# Exploring a minibinder against a tautomerase

The target is a tautomerase from Pseudomonadota.

Target sequence: MPVVTVRILKEDTTAEQKAQVINGITQVLETALGKDPAKIIVMIDEVEPENMGVGGQSIIERRKSS

Starting binder sequence: GNVTIVIRRIGKTVTVTVRYEDENGVSVKTVTVQAEKESYIEIEVEAPAESKRQVRELLYAAALIALGDKALADAVMEKMRDFLQ

Here is the predicted structure of the unmutated complex.
Amino acid sequence: MPVVTVRILKEDTTAEQKAQVINGITQVLETALGKDPAKIIVMIDEVEPENMGVGGQSIIERRKSS
Amino acid sequence: GNVTIVIRRIGKTVTVTVRYEDENGVSVKTVTVQAEKESYIEIEVEAPAESKRQVRELLYAAALIALGDKALADAVMEKMRDFLQ
Repeated sequence: MPVVTVRILKEDTTAEQKAQVINGITQVLETALGKDPAKIIVMIDEVEPENMGVGGQSIIERRKSS
Repeated sequence: GNVTIVIRRIGKTVTVTVRYEDENGVSVKTVTVQAEKESYIEIEVEAPAESKRQVRELLYAAALIALGDKALADAVMEKMRDFLQ
């Protein structure tokens, strides 16, 4: 049973947009692996900018410097 | 056996790790490619695969999904070529 986990920076993504991503990922894996779409699991984890960091700085901090 | 693909893009750095199991044991390789734009995404795919060809097909699909850029996905496949042939 294929399992896909997507972790992204949380922006203003709507539930509809996330549903489109889940469907798109499922369709691509069906095409690539020939698996039954009903057996493909997709999970989306959204990370708040204050909860993600690079080089010791949060995304919040990095955006202030850009 | 089982294959795990992790594609992580943190800023401009893309890191791709492929781990697969077969009758000879476990094989793992990590490659890095550089992108022009910052992005923050991680995709992990865990699936059964019966051959290195299926692993290559799965990797390419995962790379296209994660990166949204055919040139970056092609670069990943090139760096993984000997590992998955």

All structures and binding effects here are computed rather than measured, so they may be mistaken.

## Round 1: E42D/L58F/I65A

On binder strand 4, E42 pairs backbones with target R7 and forms a salt bridge to it. On binder helix 1, L58 rests against target L33, and I65 against target I25 and V28. What happens when positions 42 and 65 shrink while 58 grows?

Prediction: The combination is predicted to be harmful, and the starting design remains the current lead. The variant cannot be placed reliably on the target, so its contacts cannot show which mutation is responsible.

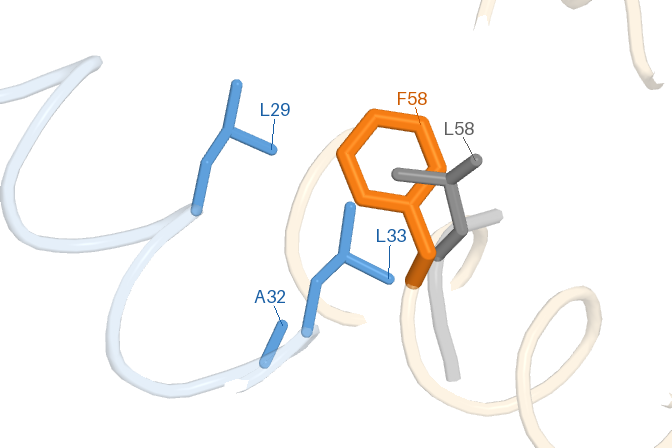
L58F, overlaid on the starting pose near target L29, A32 and L33, with the old side chain gray, the new one orange and target residues blue. In every panel, a dashed line is a polar contact in that particular model; the text counts only contacts that most of the models share.

## Round 2: E38D

E38, in a binder loop, only grazes target R62. Does a shorter acidic side chain make a difference?

Prediction: Predicted affinity is essentially unchanged, and the mutation is not kept. D38 has no lasting contact with the target, which suggests that the original touch contributes little.

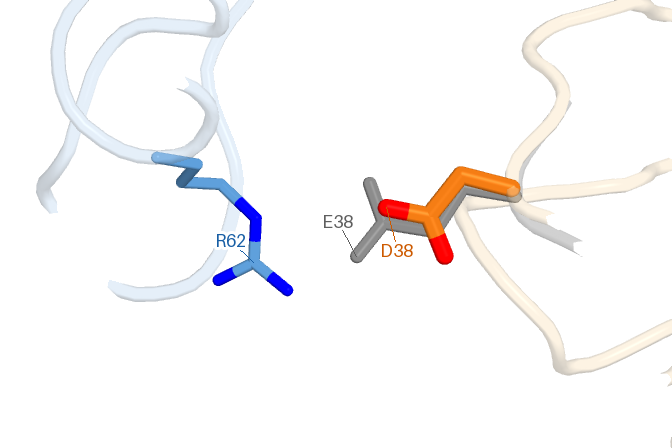
E38D beside target R62.

## Round 3: A61R

A61, on binder helix 1, just reaches V28 on a target helix. What does a long, positively charged arginine do here?

Prediction: Predicted affinity increases greatly, and A61R joins the current lead. R61 lies against target V28 and T31, probably covering surface that alanine leaves open. Binder Q54 also meets target L33, and binder L58 meets target L29, while binder I41 and I65 lose target V6 and V28, respectively.

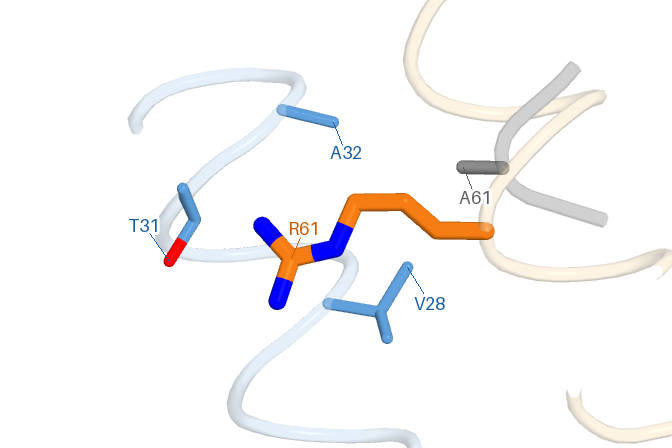
A61R with target V28, T31 and A32.

## Round 4: I43M

I43, on binder strand 4, sits against target V6. How does flexible methionine compare with branched isoleucine?

Prediction: I43M is predicted to be helpful and is carried forward. M43 keeps target V6 and adds I25, so its longer reach plausibly helps by spanning the target's strand and helix. Binder I41 regains target V6, and binder R61 trades its packing against target T31 for a hydrogen bond.

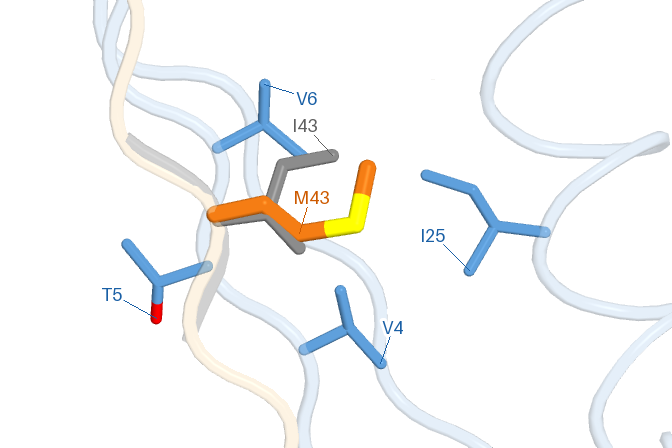
I43M among target V4, T5, V6 and I25.

## Round 5: E44K/P48E

Along binder strand 4, E44 pairs backbones with target T5, and P48 leans on K35 in a target loop. What follows from reversing the first residue's charge and making the second acidic?

Prediction: Predicted affinity increases, and both mutations enter the current lead. K44 preserves the pairing with target T5, while E48 makes a backbone hydrogen bond to target K35. Removing proline's constraint may let the strand end settle, but the gain cannot be assigned to either mutation alone.

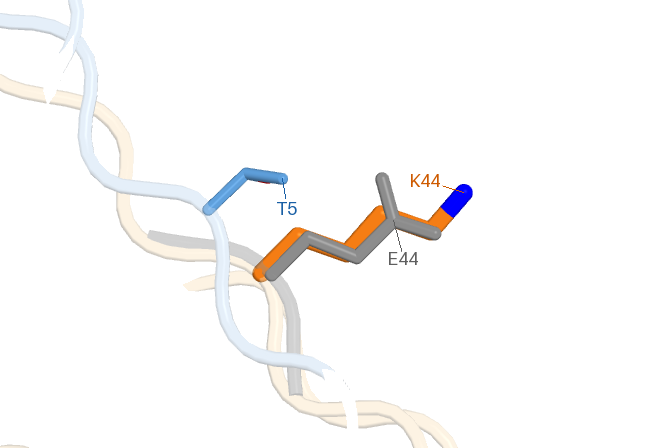
E44K opposite target T5.

## Round 6: V45L/E57A

V45 on binder strand 4 contacts target V4, and E57 on binder helix 1 contacts target A32. Does it matter if the first grows and the second shrinks?

Prediction: The pair is predicted to be harmless, but offers no gain and is set aside. L45 still meets target V4, A57 only brushes target A32, and binder L58 picks up target L29. The effects may be small, or may cancel.

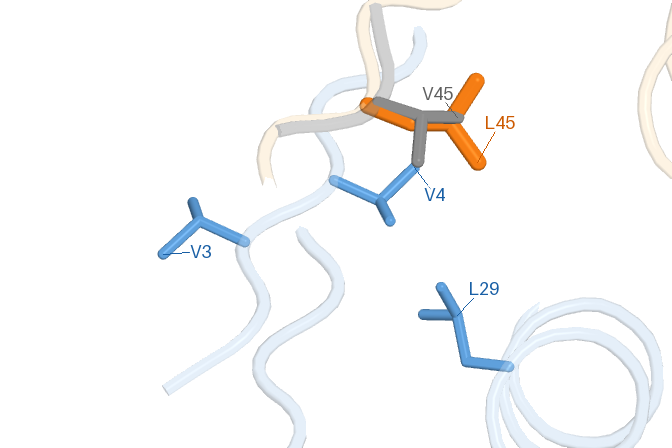
V45L near target V3, V4 and L29.

## Round 7: K44I

Binder K44 holds target T5 through its backbone. Isoleucine generally suits strands, so what does it do here?

Prediction: Modelled affinity holds steady, and K44 stays. I44 makes the same backbone bond, which likely explains why the side chain matters little.

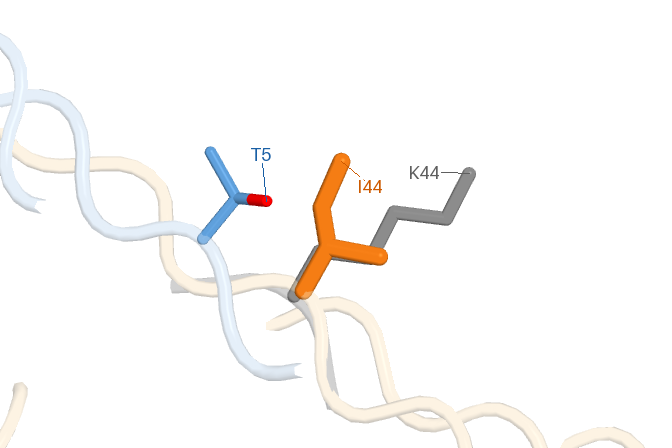
K44I across from target T5.

## Round 8: Y40D

Y40, on binder strand 4, pairs backbones with target L9 and nestles against target L9, M52 and I59. What happens when a small acid replaces the ring?

Prediction: Predicted affinity decreases, so the current lead keeps Y40. D40 still touches target L9 but loses the backbone bond and the contacts with target M52 and I59. Binder R61 also loses its hydrogen bond to target T31. Salt bridges form from binder D40 to target R63 and from binder E42 to target R7, but apparently cannot replace a ring covering a nonpolar patch.

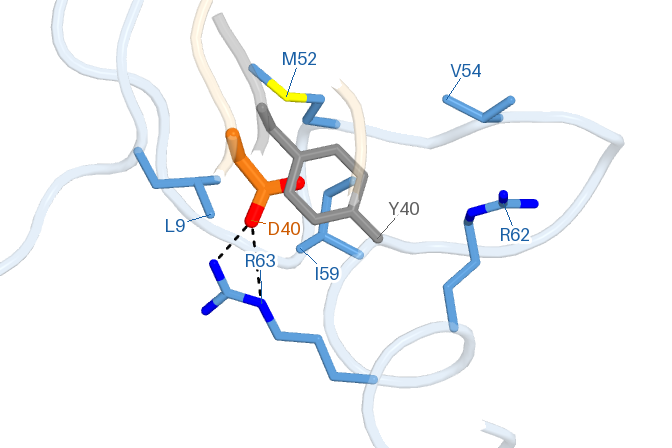
Y40D with target L9, M52, V54, I59, R62 and R63.

## Round 9: Y40F/E46N

Binder Y40 covers that same patch, while E46, further along the strand, pairs backbones with target V3. What if one loses its hydroxyl and the other its charge?

Prediction: There is little change in computed affinity, and neither mutation is adopted. F40 lacks the backbone bond to target L9 but contacts target L9, M52, V54 and I59, and N46 retains its pairing. Together with Y40D, this suggests that the ring matters more than the hydroxyl.

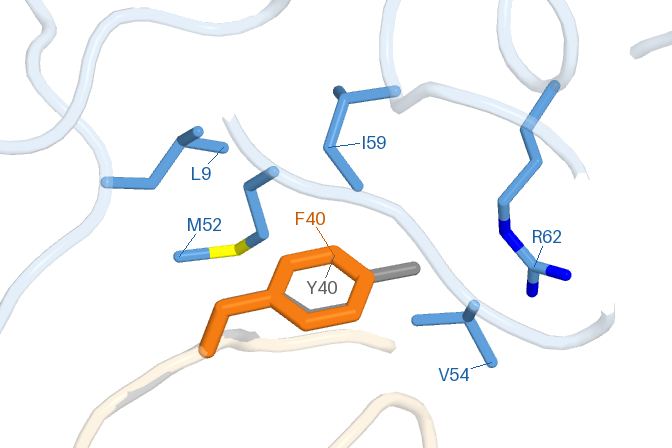
Y40F with target L9, M52, V54, I59 and R62.

## Round 10: R61T/I65V

On binder helix 1, R61 lies against target V28 and hydrogen-bonds to T31, while I65 contacts target G24 and I25. How do shorter, branched residues fare?

Prediction: The pair is predicted to be very harmful and is dropped. T61 keeps target V28 without the hydrogen bond, and V65 only skims target I25 and V28. Looser packing between the helices is a likely cause, although the two mutations cannot be separated. The loss comes despite a renewed salt bridge from binder E42 to target R7.

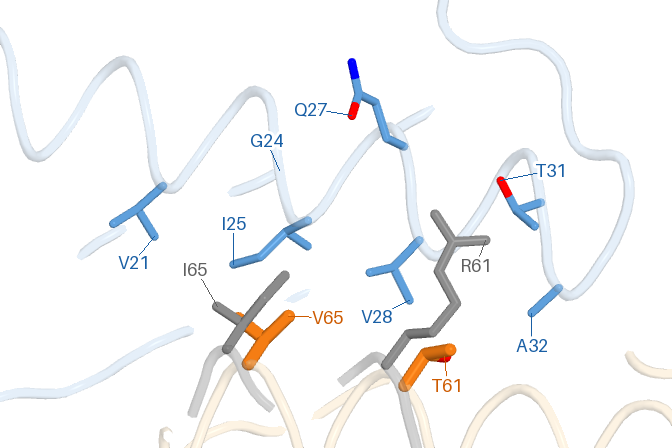
R61T/I65V facing target V21, G24, I25, Q27, V28, T31 and A32.

## Round 11: A47G/R61E

A47, on binder strand 4, lightly touches target P2, L29 and L33, and binder R61 engages target V28 and T31. What comes of a glycine and a charge reversal?

Prediction: Predicted affinity decreases, leaving the current lead in place. G47 grazes only target P2, and E61 keeps target V28 but not the bond to T31. Binder E48, E57 and I65 lose target K35, A32 and G24, respectively. Glycine may loosen the strand, glutamate may suit this helix surface poorly, or both.

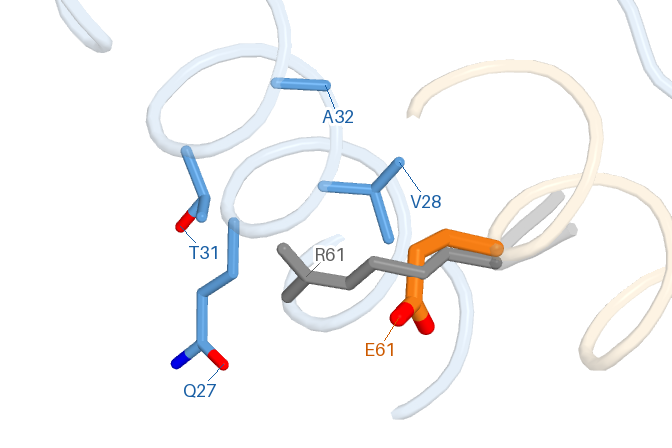
R61E near target Q27, V28, T31 and A32.

## Round 12: R9H/E48S/A62M

In the binder, R9 on strand 1 has no stable target contact, E48 makes a backbone bond to target K35, and A62 on helix 1 scarcely reaches target V28. What do histidine, serine and methionine do in their places?

Prediction: The set is predicted to be helpful, and all three join the current lead. M62 fits against target I25, V28 and L29. S48 keeps the backbone bond and adds a further hydrogen bond to target K35, while H9 stays unengaged. Filling nonpolar space at position 62 is a plausible explanation, though that mutation is not tested alone.

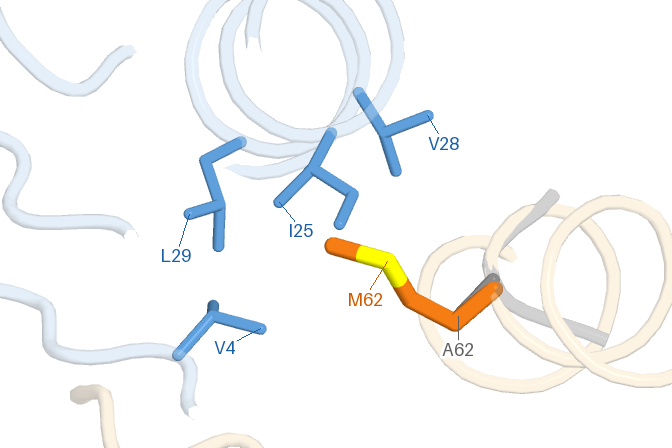
A62M among target V4, I25, V28 and L29.

## Round 13: V45I/S48E

Binder V45 contacts target V4, and binder S48 hydrogen-bonds to target K35. What if the valine grows slightly and glutamate returns at 48?

Prediction: Expected affinity stays about level, so neither mutation is kept. I45 still meets target V4, as binder M43 now does, while binder L58 loses target L33. E48 retains only the backbone bond, suggesting that serine's extra bond is dispensable.

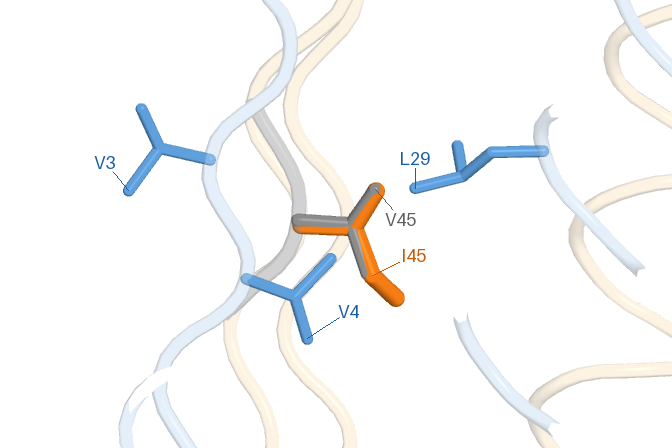
V45I beside target V3, V4 and L29.

## Round 14: I41V/K44R/E57K

On binder strand 4, I41 contacts target V6 and I8, and K44 pairs with target T5. Binder E57 rests on target A32. How does the interface respond to a trim, an exchange of basic residues and a charge reversal?

Prediction: These mutations are predicted to be harmless, and the current lead stands. V41 keeps only target I8, R44 maintains the pairing, and K57 just brushes target A32. Binder M43 also covers target V6, which may cushion the trim.

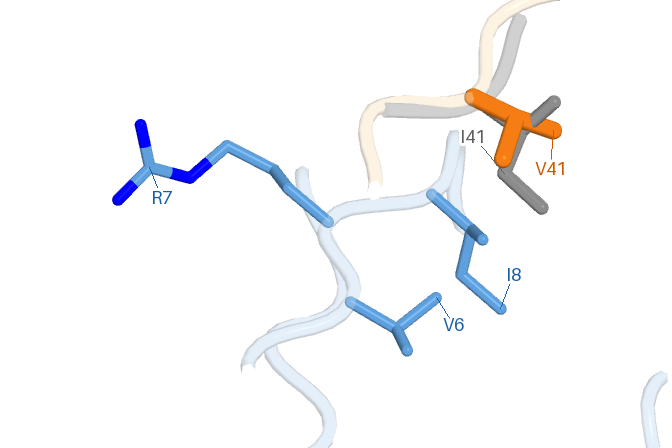
I41V opposite target V6, R7 and I8.

## Round 15: S48E/E50K/L84F

Binder S48 bonds to target K35, whereas E50 in a binder loop and L84 on binder helix 2 have no persistent target contact. What does changing all three do?

Prediction: Modelled binding is much the same, and the set is not carried forward. K50 and F84 remain unengaged, and E48 keeps the backbone bond to target K35. Again, serine seems optional.

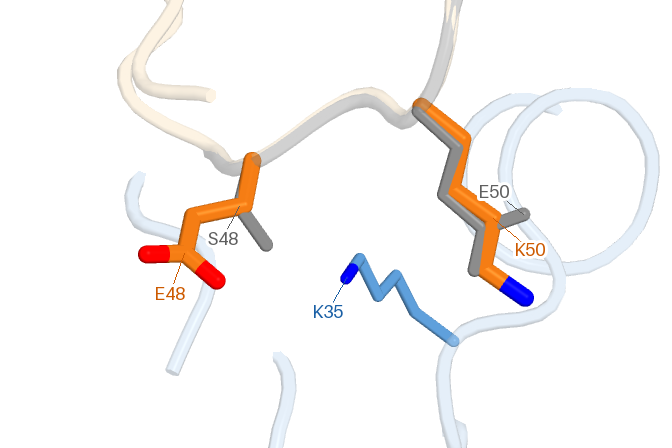
S48E/E50K with target K35.

## Round 16: K44M

Binder K44 pairs backbones with target T5. What about an uncharged side chain of similar length?

Prediction: K44M is predicted to be neutral, so lysine stays. M44 makes the same bond, implying that positive charge is unnecessary here.

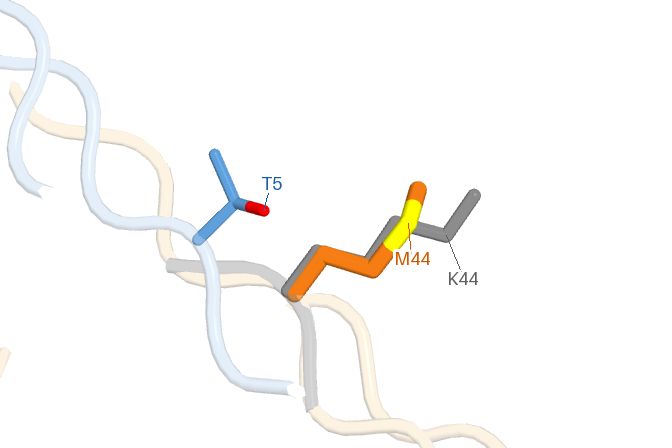
K44M next to target T5.

## Round 17: V45I

Binder V45 sits against target V4. What does isoleucine do with no accompanying mutation?

Prediction: Predicted affinity hardly moves, and V45 is retained. I45 contacts target V4, and binder M43 gains that contact too. Valine probably covers this spot adequately already.

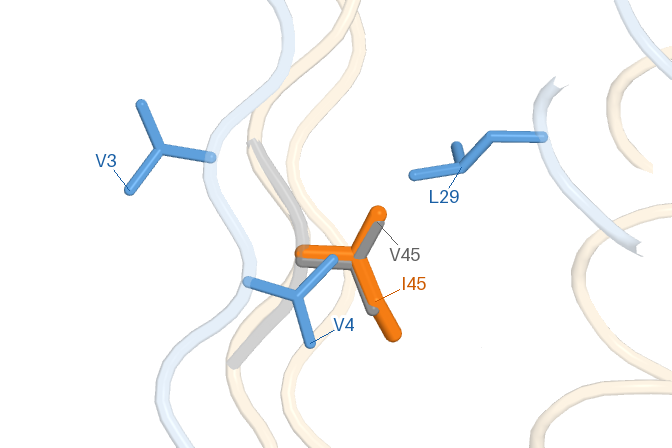
V45I with target V3, V4 and L29.

## Round 18: K44L/E57N

Binder K44 pairs with target T5, and binder E57 touches target A32. How do leucine and a shorter, neutral asparagine compare?

Prediction: The pair is predicted to be harmless, without displacing the current lead. L44 preserves the backbone bond, while N57 has no sustained target contact. The touch on target A32 therefore appears to add little.

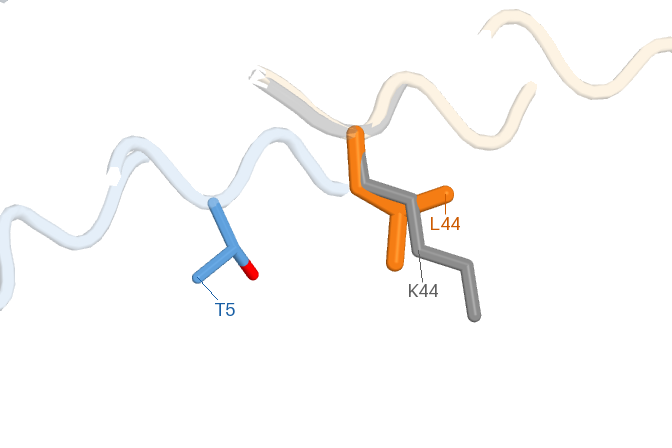
K44L opposite target T5.

## Round 19: R61H

Binder R61 covers target V28 and hydrogen-bonds to target T31. What happens with histidine's compact ring?

Prediction: Computed affinity is about the same, and R61 stays. H61 rests on target V28 without bonding to T31, so that bond seems inessential. Suitable bulk over V28 may be what arginine and histidine share.

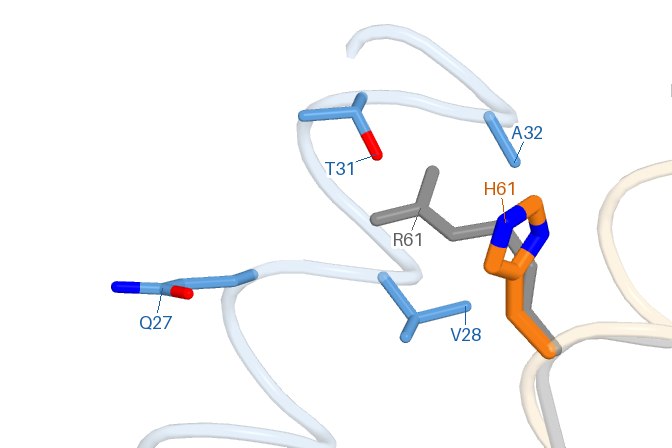
R61H near target Q27, V28, T31 and A32.

## The final design and what the target wants

The best design overall is the lead from round 12, which carries R9H/I43M/E44K/P48S/A61R/A62M. Its predicted affinity is far higher than that of the start, and its interface is modelled with confidence.

Final binder sequence: GNVTIVIRHIGKTVTVTVRYEDENGVSVKTVTVQAEKESYIEMKVEASAESKRQVRELLYRMALIALGDKALADAVMEKMRDFLQ

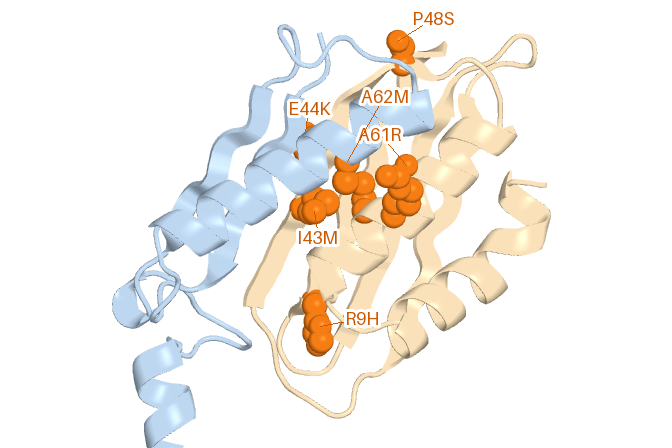
The final complex, with the target pale blue, the binder pale orange and side chains that differ from the start as orange spheres.

The predictions favor a binder strand whose positions 40, 42, 44 and 46 pair backbones with target L9, R7, T5 and V3. Side chains then cover the nonpolar surface alongside: an aromatic ring at 40 for target L9, M52 and I59, methionine at 43 for target V6 and I25, and aliphatic residues at 41 and 45. Serine or glutamate at 48 supports a backbone bond to target K35.

On the binder helix, the predictions favor arginine or histidine at 61 over target V28, with A61R giving the clearest gain from a single mutation. Nonpolar L58, M62 and I65 complete this face, although the evidence for them comes from combined mutations. Binder positions 44 and 57 tolerate varied chemistry.

The models argue against aspartate at 40, alanine at 61, shrinking 61 and 65 together, and the combinations A47G/R61E and E42D/L58F/I65A. Overall, they favor a paired strand and well-filled nonpolar contacts, which added salt bridges do not appear to replace.